Researcher: The target is a DUF2283 domain-containing protein, with the sequence MIKYWKDVDILDIKLKEGKYEYSEEIAEGVILDVDERGEIISIEILDISKRLDDFVVEMITRQYLIEGGKEKAGVQI

The starting minibinder is MNLKLSSNGFFLFSDESARTFIYKLNQIFKVVLSNPGLSKEELKNLTKEEAYELMYEILGTEDPEAVEEVIDFVYENGIFDRIVDSLQ

This is the structural model for those sequences.
């Protein structure tokens, strides 16, 4: 499942199911979410609109937009 | 590309690896989201050769090795399937 959190400009790519254990920033703006077994369960990419082609960002917005993002749900993540 | 933990339990990307990863994501999204006239099921059932031909046609790249790298990366990491599953 892929989500684009437009308000914070984060692309979230869930790779597999797992119980979240911790996150690790492995490069500037590239964050791995890791489960208790050390397996990567999702990838978060910060500032995605500045890193991909504008055309690609527009298409991602059309397909995966989550309006209000994590703040709209009333929970800070 | 398979992501691995460092000896200290941290995943590590060099600046070059990070740029390559972002570039490959850009190319994958461009191909899948450009509406190639295929259904979600048809996209998931592409052979590696069919995916290569589709990506070359859409990307319009002058460098077939770059297209092949994107295809290999997509199939080895399951990222293509995740993007296709998220369509529609």
């Amino acid at each position: 499942m892929i989500k684009y959190w437009k308000d914070v400009d984060i692309l979230d790519i869930k790779l597999k199911e797992g119980k979240y254990e911790y996150s690790e920033e492995i490069a500037e703006g590239v964050i791995l979410d890791v489960d208790e077994r050390g397996e990567i369960i999702s990838i978060e990419i910060l500032d995605i609109s500045k890193r991909l082609d504008d055309f690609v960002v527009e298409m991602i917005t059309r397909q995966y937009l989550i309006e209000g993002g994590k703040e709209k749900a009333g929970v800070q993540i | 590309m398979n992501l691995k933990l460092s000896s200290n339990g941290f995943f590590l990307f060099s600046d070059e690896s990070a740029r390559t990863f972002i570039y490959k994501l850009n190319q994958i999204f461009k191909v899948v989201l450009s509406n190639p006239g295929l259904s979600k099921e048809e996209l998931k059932n592409l052979t590696k050769e069919e995916a290569y031909e589709l990506m070359y046609e859409i990307l319009g790249t002058e460098d077939p090795e770059a297209v092949e790298e994107v295809i290999d990366f997509v199939y080895e990491n399951g990222i293509f399937d995740r993007i296709v599953d998220s369509l529609q």

Modeller: Every structure and binding effect here comes from computed predictions of the interface, not from measurement.

Researcher: The first candidate combines F29Y, R82L and I83F. Binder Phe29, in helix 1, lies against target Ile2, Leu11, Val56, Ile60 and Tyr64. In helix 4, Arg82 hydrogen-bonds to the target's Lys14 backbone, and Ile83 contacts target Ile2. What happens?

Modeller: The predicted effect is negative, and no reliable pose emerges. A hydroxyl may be unwelcome in Phe29's hydrophobic pocket, but any of the substitutions could be responsible. The starting design remains the parent.

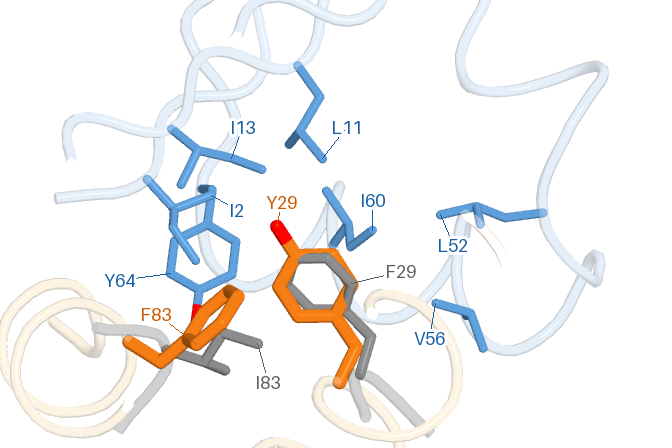
F29Y and I83F near target Ile2, Leu11, Ile60 and Tyr64, with old side chains gray, new ones orange and target residues blue. These views use one predicted model apiece and draw its polar contacts as dashes; some don't hold up in repeat predictions, and the text doesn't count them.

Researcher: What about F11Y with L33K? Binder Phe11, in a loop, grazes target Ile26, while Leu33 rests on target Met59, Ile60, Gln63 and Tyr64.

Modeller: This comes out behind in the prediction and is dropped. Its placement is uncertain, but lysine plausibly brings a charge into a mostly hydrophobic patch.

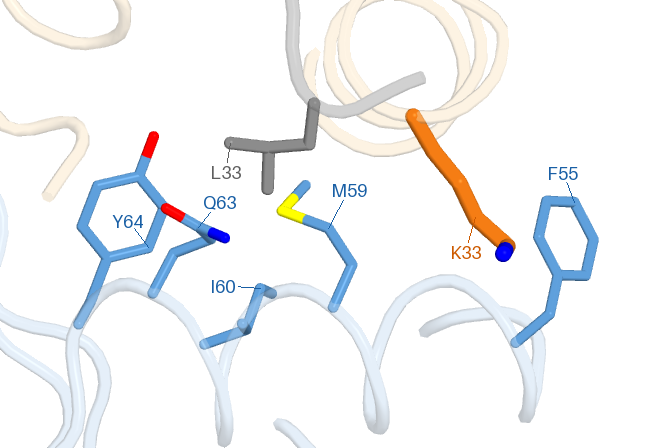
L33K beside target Met59, Ile60, Gln63 and Tyr64.

Researcher: And N26E with F29R? Binder Asn26 hydrogen-bonds to both the backbone and side chain of target Asp53, a helical turn from Phe29's pocket.

Modeller: A large predicted loss, with no dependable pose, so the parent stays. Glutamate could repel target Asp53, and arginine would probably bury a charge.

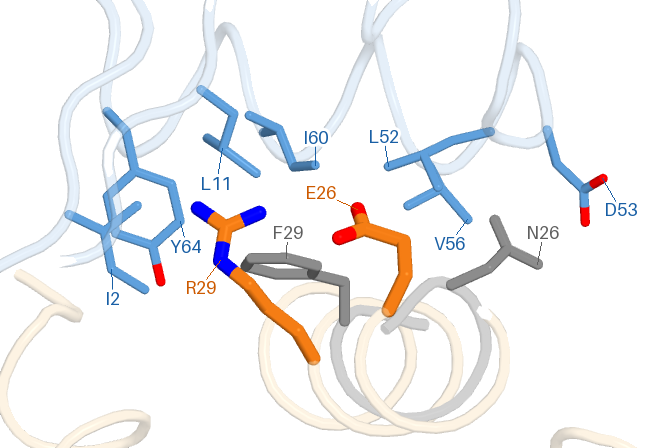
N26E and F29R laid onto the parent's pose, near target Leu11, Asp53 and Ile60.

Researcher: Next are F21S and L33F. Binder Phe21 contacts target Ile43, and Leu33 sits on the patch around target Met59.

Modeller: Predicted affinity is about unchanged, and the parent is retained. The pose shifts, with Ser21 making no lasting contact and Phe33 meeting target Phe55, Met59, Ile60 and Gln63. The patch seems to accept a larger hydrophobic group, though opposing effects could be cancelling.

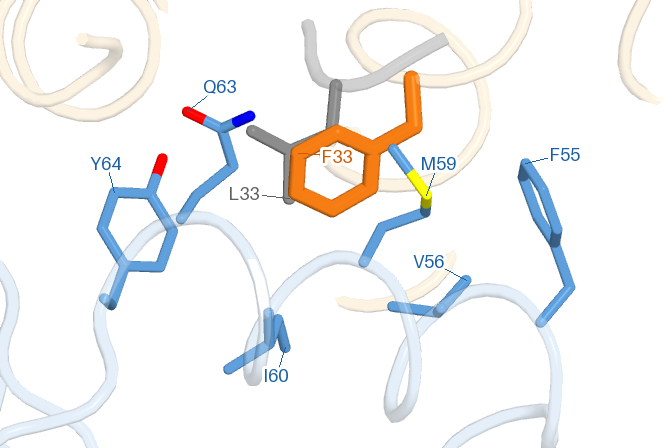
L33F among target Phe55, Met59, Ile60 and Gln63.

Researcher: How do I22R and K30F fare? In helix 1, binder Ile22 leans on target Ile45 and Arg51, while Lys30 touches target Val56 and forms a salt bridge with Asp53.

Modeller: Predicted affinity is much lower, and both are discarded. The pose is unresolved, but arginine may repel target Arg51, and phenylalanine cannot form a salt bridge.

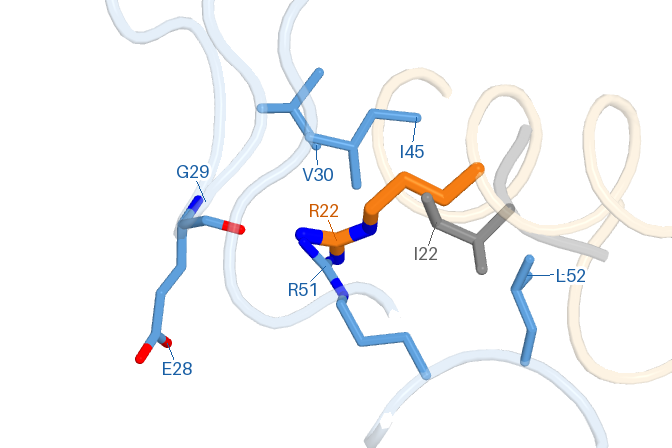
I22R laid onto the parent's pose, near target Ile45 and Arg51.

Researcher: Consider M1Q with R82E. The binder's Met1 has no lasting target contact, while Arg82 bonds to the target's Lys14 backbone and rests on Leu15.

Modeller: The predicted effect is positive, making this the new parent. Gln1 stays clear, Glu82 hydrogen-bonds to the backbone of target Met1, and binder Leu87 gains contact with target Gln63. An acid may suit the target's positively charged amino terminus, although the substitutions are not separated.

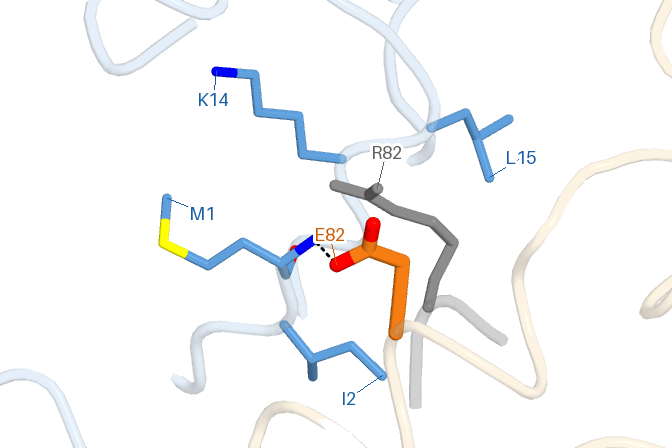
R82E near target Met1, Ile2, Lys14 and Leu15.

Researcher: What do F10E and D15K do? Binder Phe10, in a loop, brushes target Ile40, and Asp15, in helix 1, skims target Ala27 and Glu28.

Modeller: The prediction is essentially level, so neither is adopted. Glu10 holds no contact and Lys15 only grazes target Ile26. These positions seem too peripheral for the new charges to matter much.

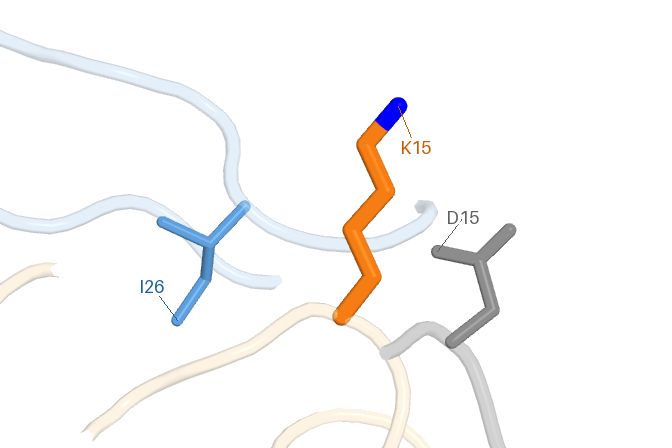
D15K near target Ile26, with the old binder laid onto the new pose.

Researcher: Now take L25Y, K30Y and F73L. Binder Leu25 sits against target Ile13, Lys30 lies by target Asp53 and Val56, and Phe73, in helix 3, has no consistent contact.

Modeller: It comes out far behind in the prediction, and the parent stands. Without a trustworthy pose, I can only suggest that Tyr25 crowds a hydrophobic site, or that an aromatic residue again replaces a useful lysine at position 30.

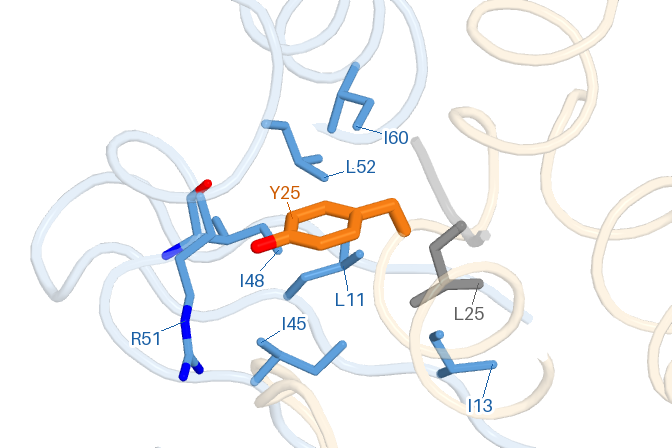
L25Y laid onto the parent's pose, near target Leu11, Ile13 and Ile45.

Researcher: What about K24M and I71A, in binder helices 1 and 3? Neither original residue stays in touch with the target.

Modeller: There is a predicted gain, and this becomes the parent. Neither new residue engages the target. Elsewhere, the binder's Ser6 and Asn8 reach target Glu24, while Phe21, Ile22 and Leu25 lose hydrophobic contacts. The binder may settle differently, but the contacts do not explain the gain.

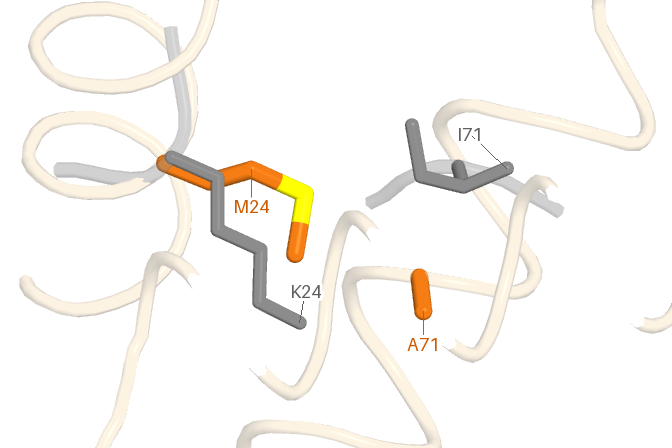
K24M and I71A, with no target residue close enough to draw.

Researcher: And G78Y with I83L? Binder Gly78, in a loop, lightly touches target Leu15, and Ile83 sits on target Ile2.

Modeller: The predicted effect is strongly negative, so neither is kept. The pose moves, Tyr78 finds no stable partner, and Leu83 only skims target Ile2. The loop may need glycine's flexibility, or leucine's shape may fit less snugly.

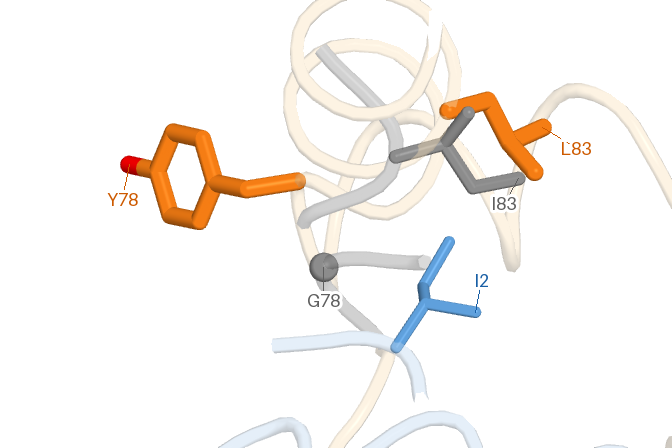
I83L and G78Y, with target Ile2.

Researcher: How about N26H with I83M? Binder Asn26 bonds to target Asp53 and contacts Leu52 and Val56, while Ile83 still meets target Ile2.

Modeller: Predicted affinity is lower, and the parent holds. Met83 keeps its contact. His26 still bonds to target Asp53 but loses the backbone hydrogen bond, and binder Ser86 loses its bond to target Tyr64. Asparagine's compact amide probably suits this spot better, though methionine may share the cost.

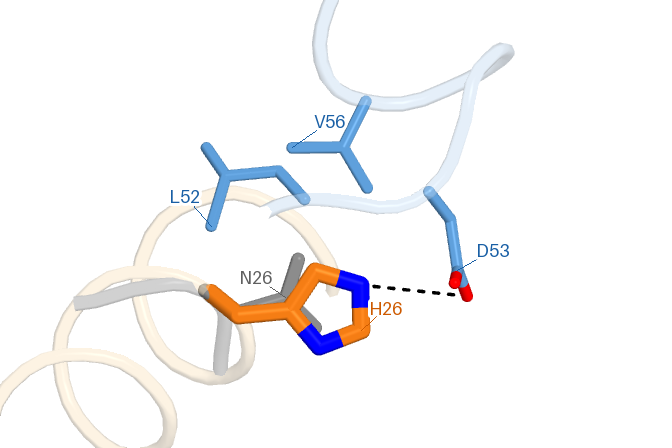
N26H beside target Leu52, Asp53 and Val56.

Researcher: Next come L3F, in the binder's opening loop, and N45A and T61S, in helix 2. None of the old residues has a regular target contact.

Modeller: This candidate comes out ahead in the prediction and takes over as parent. The new residues also stay off the target, and the contacts made by binder Ser6 and Asn8 disappear. Nothing at the interface explains the result, so an effect on the binder's own fold is only a guess.

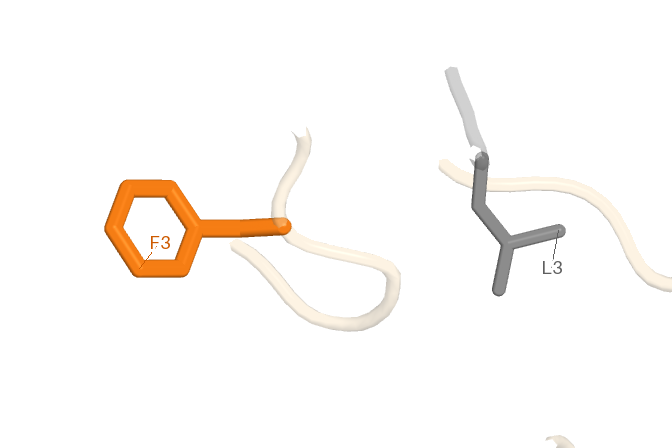
L3F, with the old binder laid onto the new pose and no target residue close enough to draw.

Researcher: What follows from F11I and N77I? Binder Phe11 now lies on target Ile26 and Leu32, and Asn77, in helix 3, brushes target Leu15 and Ile40.

Modeller: A large predicted loss, leaving the parent in place. Ile77 presses more closely on those same neighbours, and binder Phe10 gains contacts, but Ile11 merely grazes target Ile26. Losing the phenyl ring may outweigh the added packing.

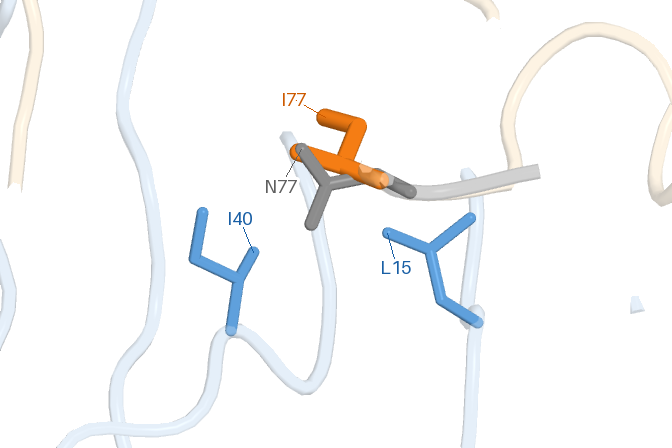
N77I beside target Leu15 and Ile40.

Researcher: Suppose S61T, A71I and E82R restore the starting residues. Binder Ser61 and Ala71 are off the interface, while Glu82 bonds to the target's Met1 backbone and contacts Ile13 and Leu15.

Modeller: Predicted affinity falls sharply, so the reversions are dropped. Thr61 and Ile71 make no lasting contact, and Arg82 bonds to the target's Leu15 backbone instead of Met1. That fits a preference for glutamate, although the other reversions could contribute.

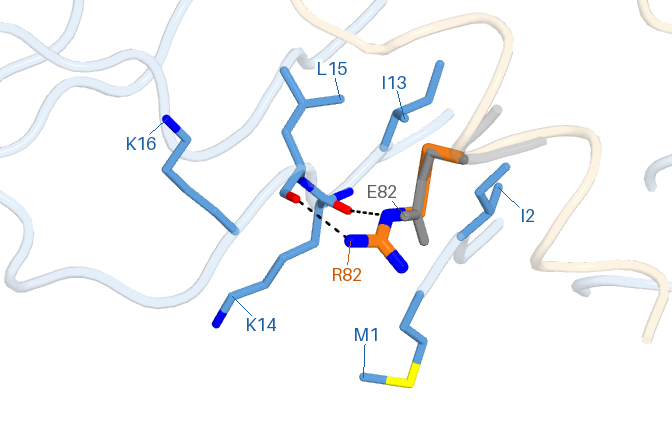
E82R near target Met1, Ile13, Lys14 and Leu15.

Researcher: And S6N with S86D? Binder Ser6 has no settled contact. Ser86, in helix 4, nestles against target Met1, Ile2 and Tyr64, hydrogen-bonding to the tyrosine.

Modeller: The predicted effect is negative, and the parent is unchanged. Asn6 stays clear. Asp86 keeps the bond to target Tyr64 and adds a backbone bond to Gln63, but leaves Met1 and Ile2. That corner may prefer a small, uncharged residue.

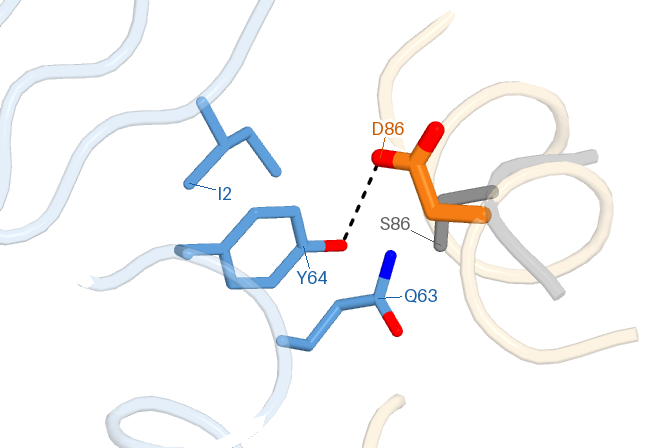
S86D near target Ile2, Gln63 and Tyr64, with the old binder laid onto the new pose.

Researcher: What about F11L with E82Q? Binder Phe11 covers target Ile26 and Leu32, and Glu82 bonds to the target's Met1 backbone.

Modeller: It falls well behind in the prediction and is set aside. Leu11 only brushes target Ile26, while Gln82 keeps target Ile13 and Leu15 but loses the hydrogen bond. Both the ring and the negative charge may matter, though their shares are unknown.

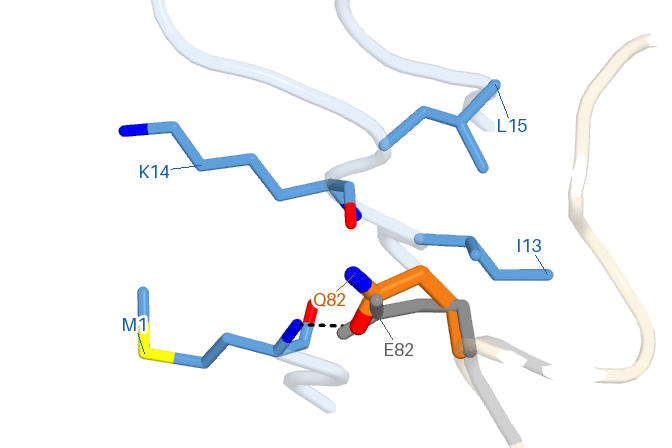
E82Q near target Met1, Ile13, Lys14 and Leu15.

Researcher: Which design is best overall?

Modeller: The current parent, carrying M1Q, L3F, K24M, N45A, T61S, I71A and R82E, shows a large predicted gain over the start and a confidently modelled interface. Its sequence is QNFKLSSNGFFLFSDESARTFIYMLNQIFKVVLSNPGLSKEELKALTKEEAYELMYEILGSEDPEAVEEVADFVYENGIFDEIVDSLQ

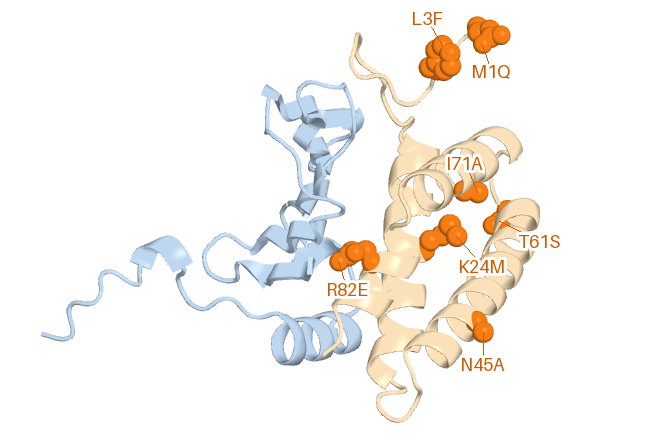
The whole final complex, with the target pale blue, the binder pale orange and side chains that differ from the start as orange spheres.

Researcher: What does this target want from a binder?

Modeller: The predictions favor a hydrophobic face on binder helix 1: Phe29 against target Ile2, Leu11, Ile60 and Tyr64, leucine or perhaps phenylalanine at 33, and aliphatic Ile22 and Leu25. Alongside these, Asn26 hydrogen-bonds to target Asp53, and lysine is favored over aromatics at 30.

In the binder's loop, Phe11 covers target Ile26 and Leu32, while Phe13 pairs backbone to backbone with Ile26. Binder Phe73 and Ile79 flank target Ile43. Helix 4 does best with acidic Glu82 by target Met1, branched Ile83 on Ile2, and small Ser86 by Tyr64.

Since substitutions come in groups, the warnings are inferences. The predictions disfavor charge at binder positions 22, 29, 33 and 86, tyrosine at 25, 29 or 78, and replacing Phe11, Asn26, Glu82 or Ile83.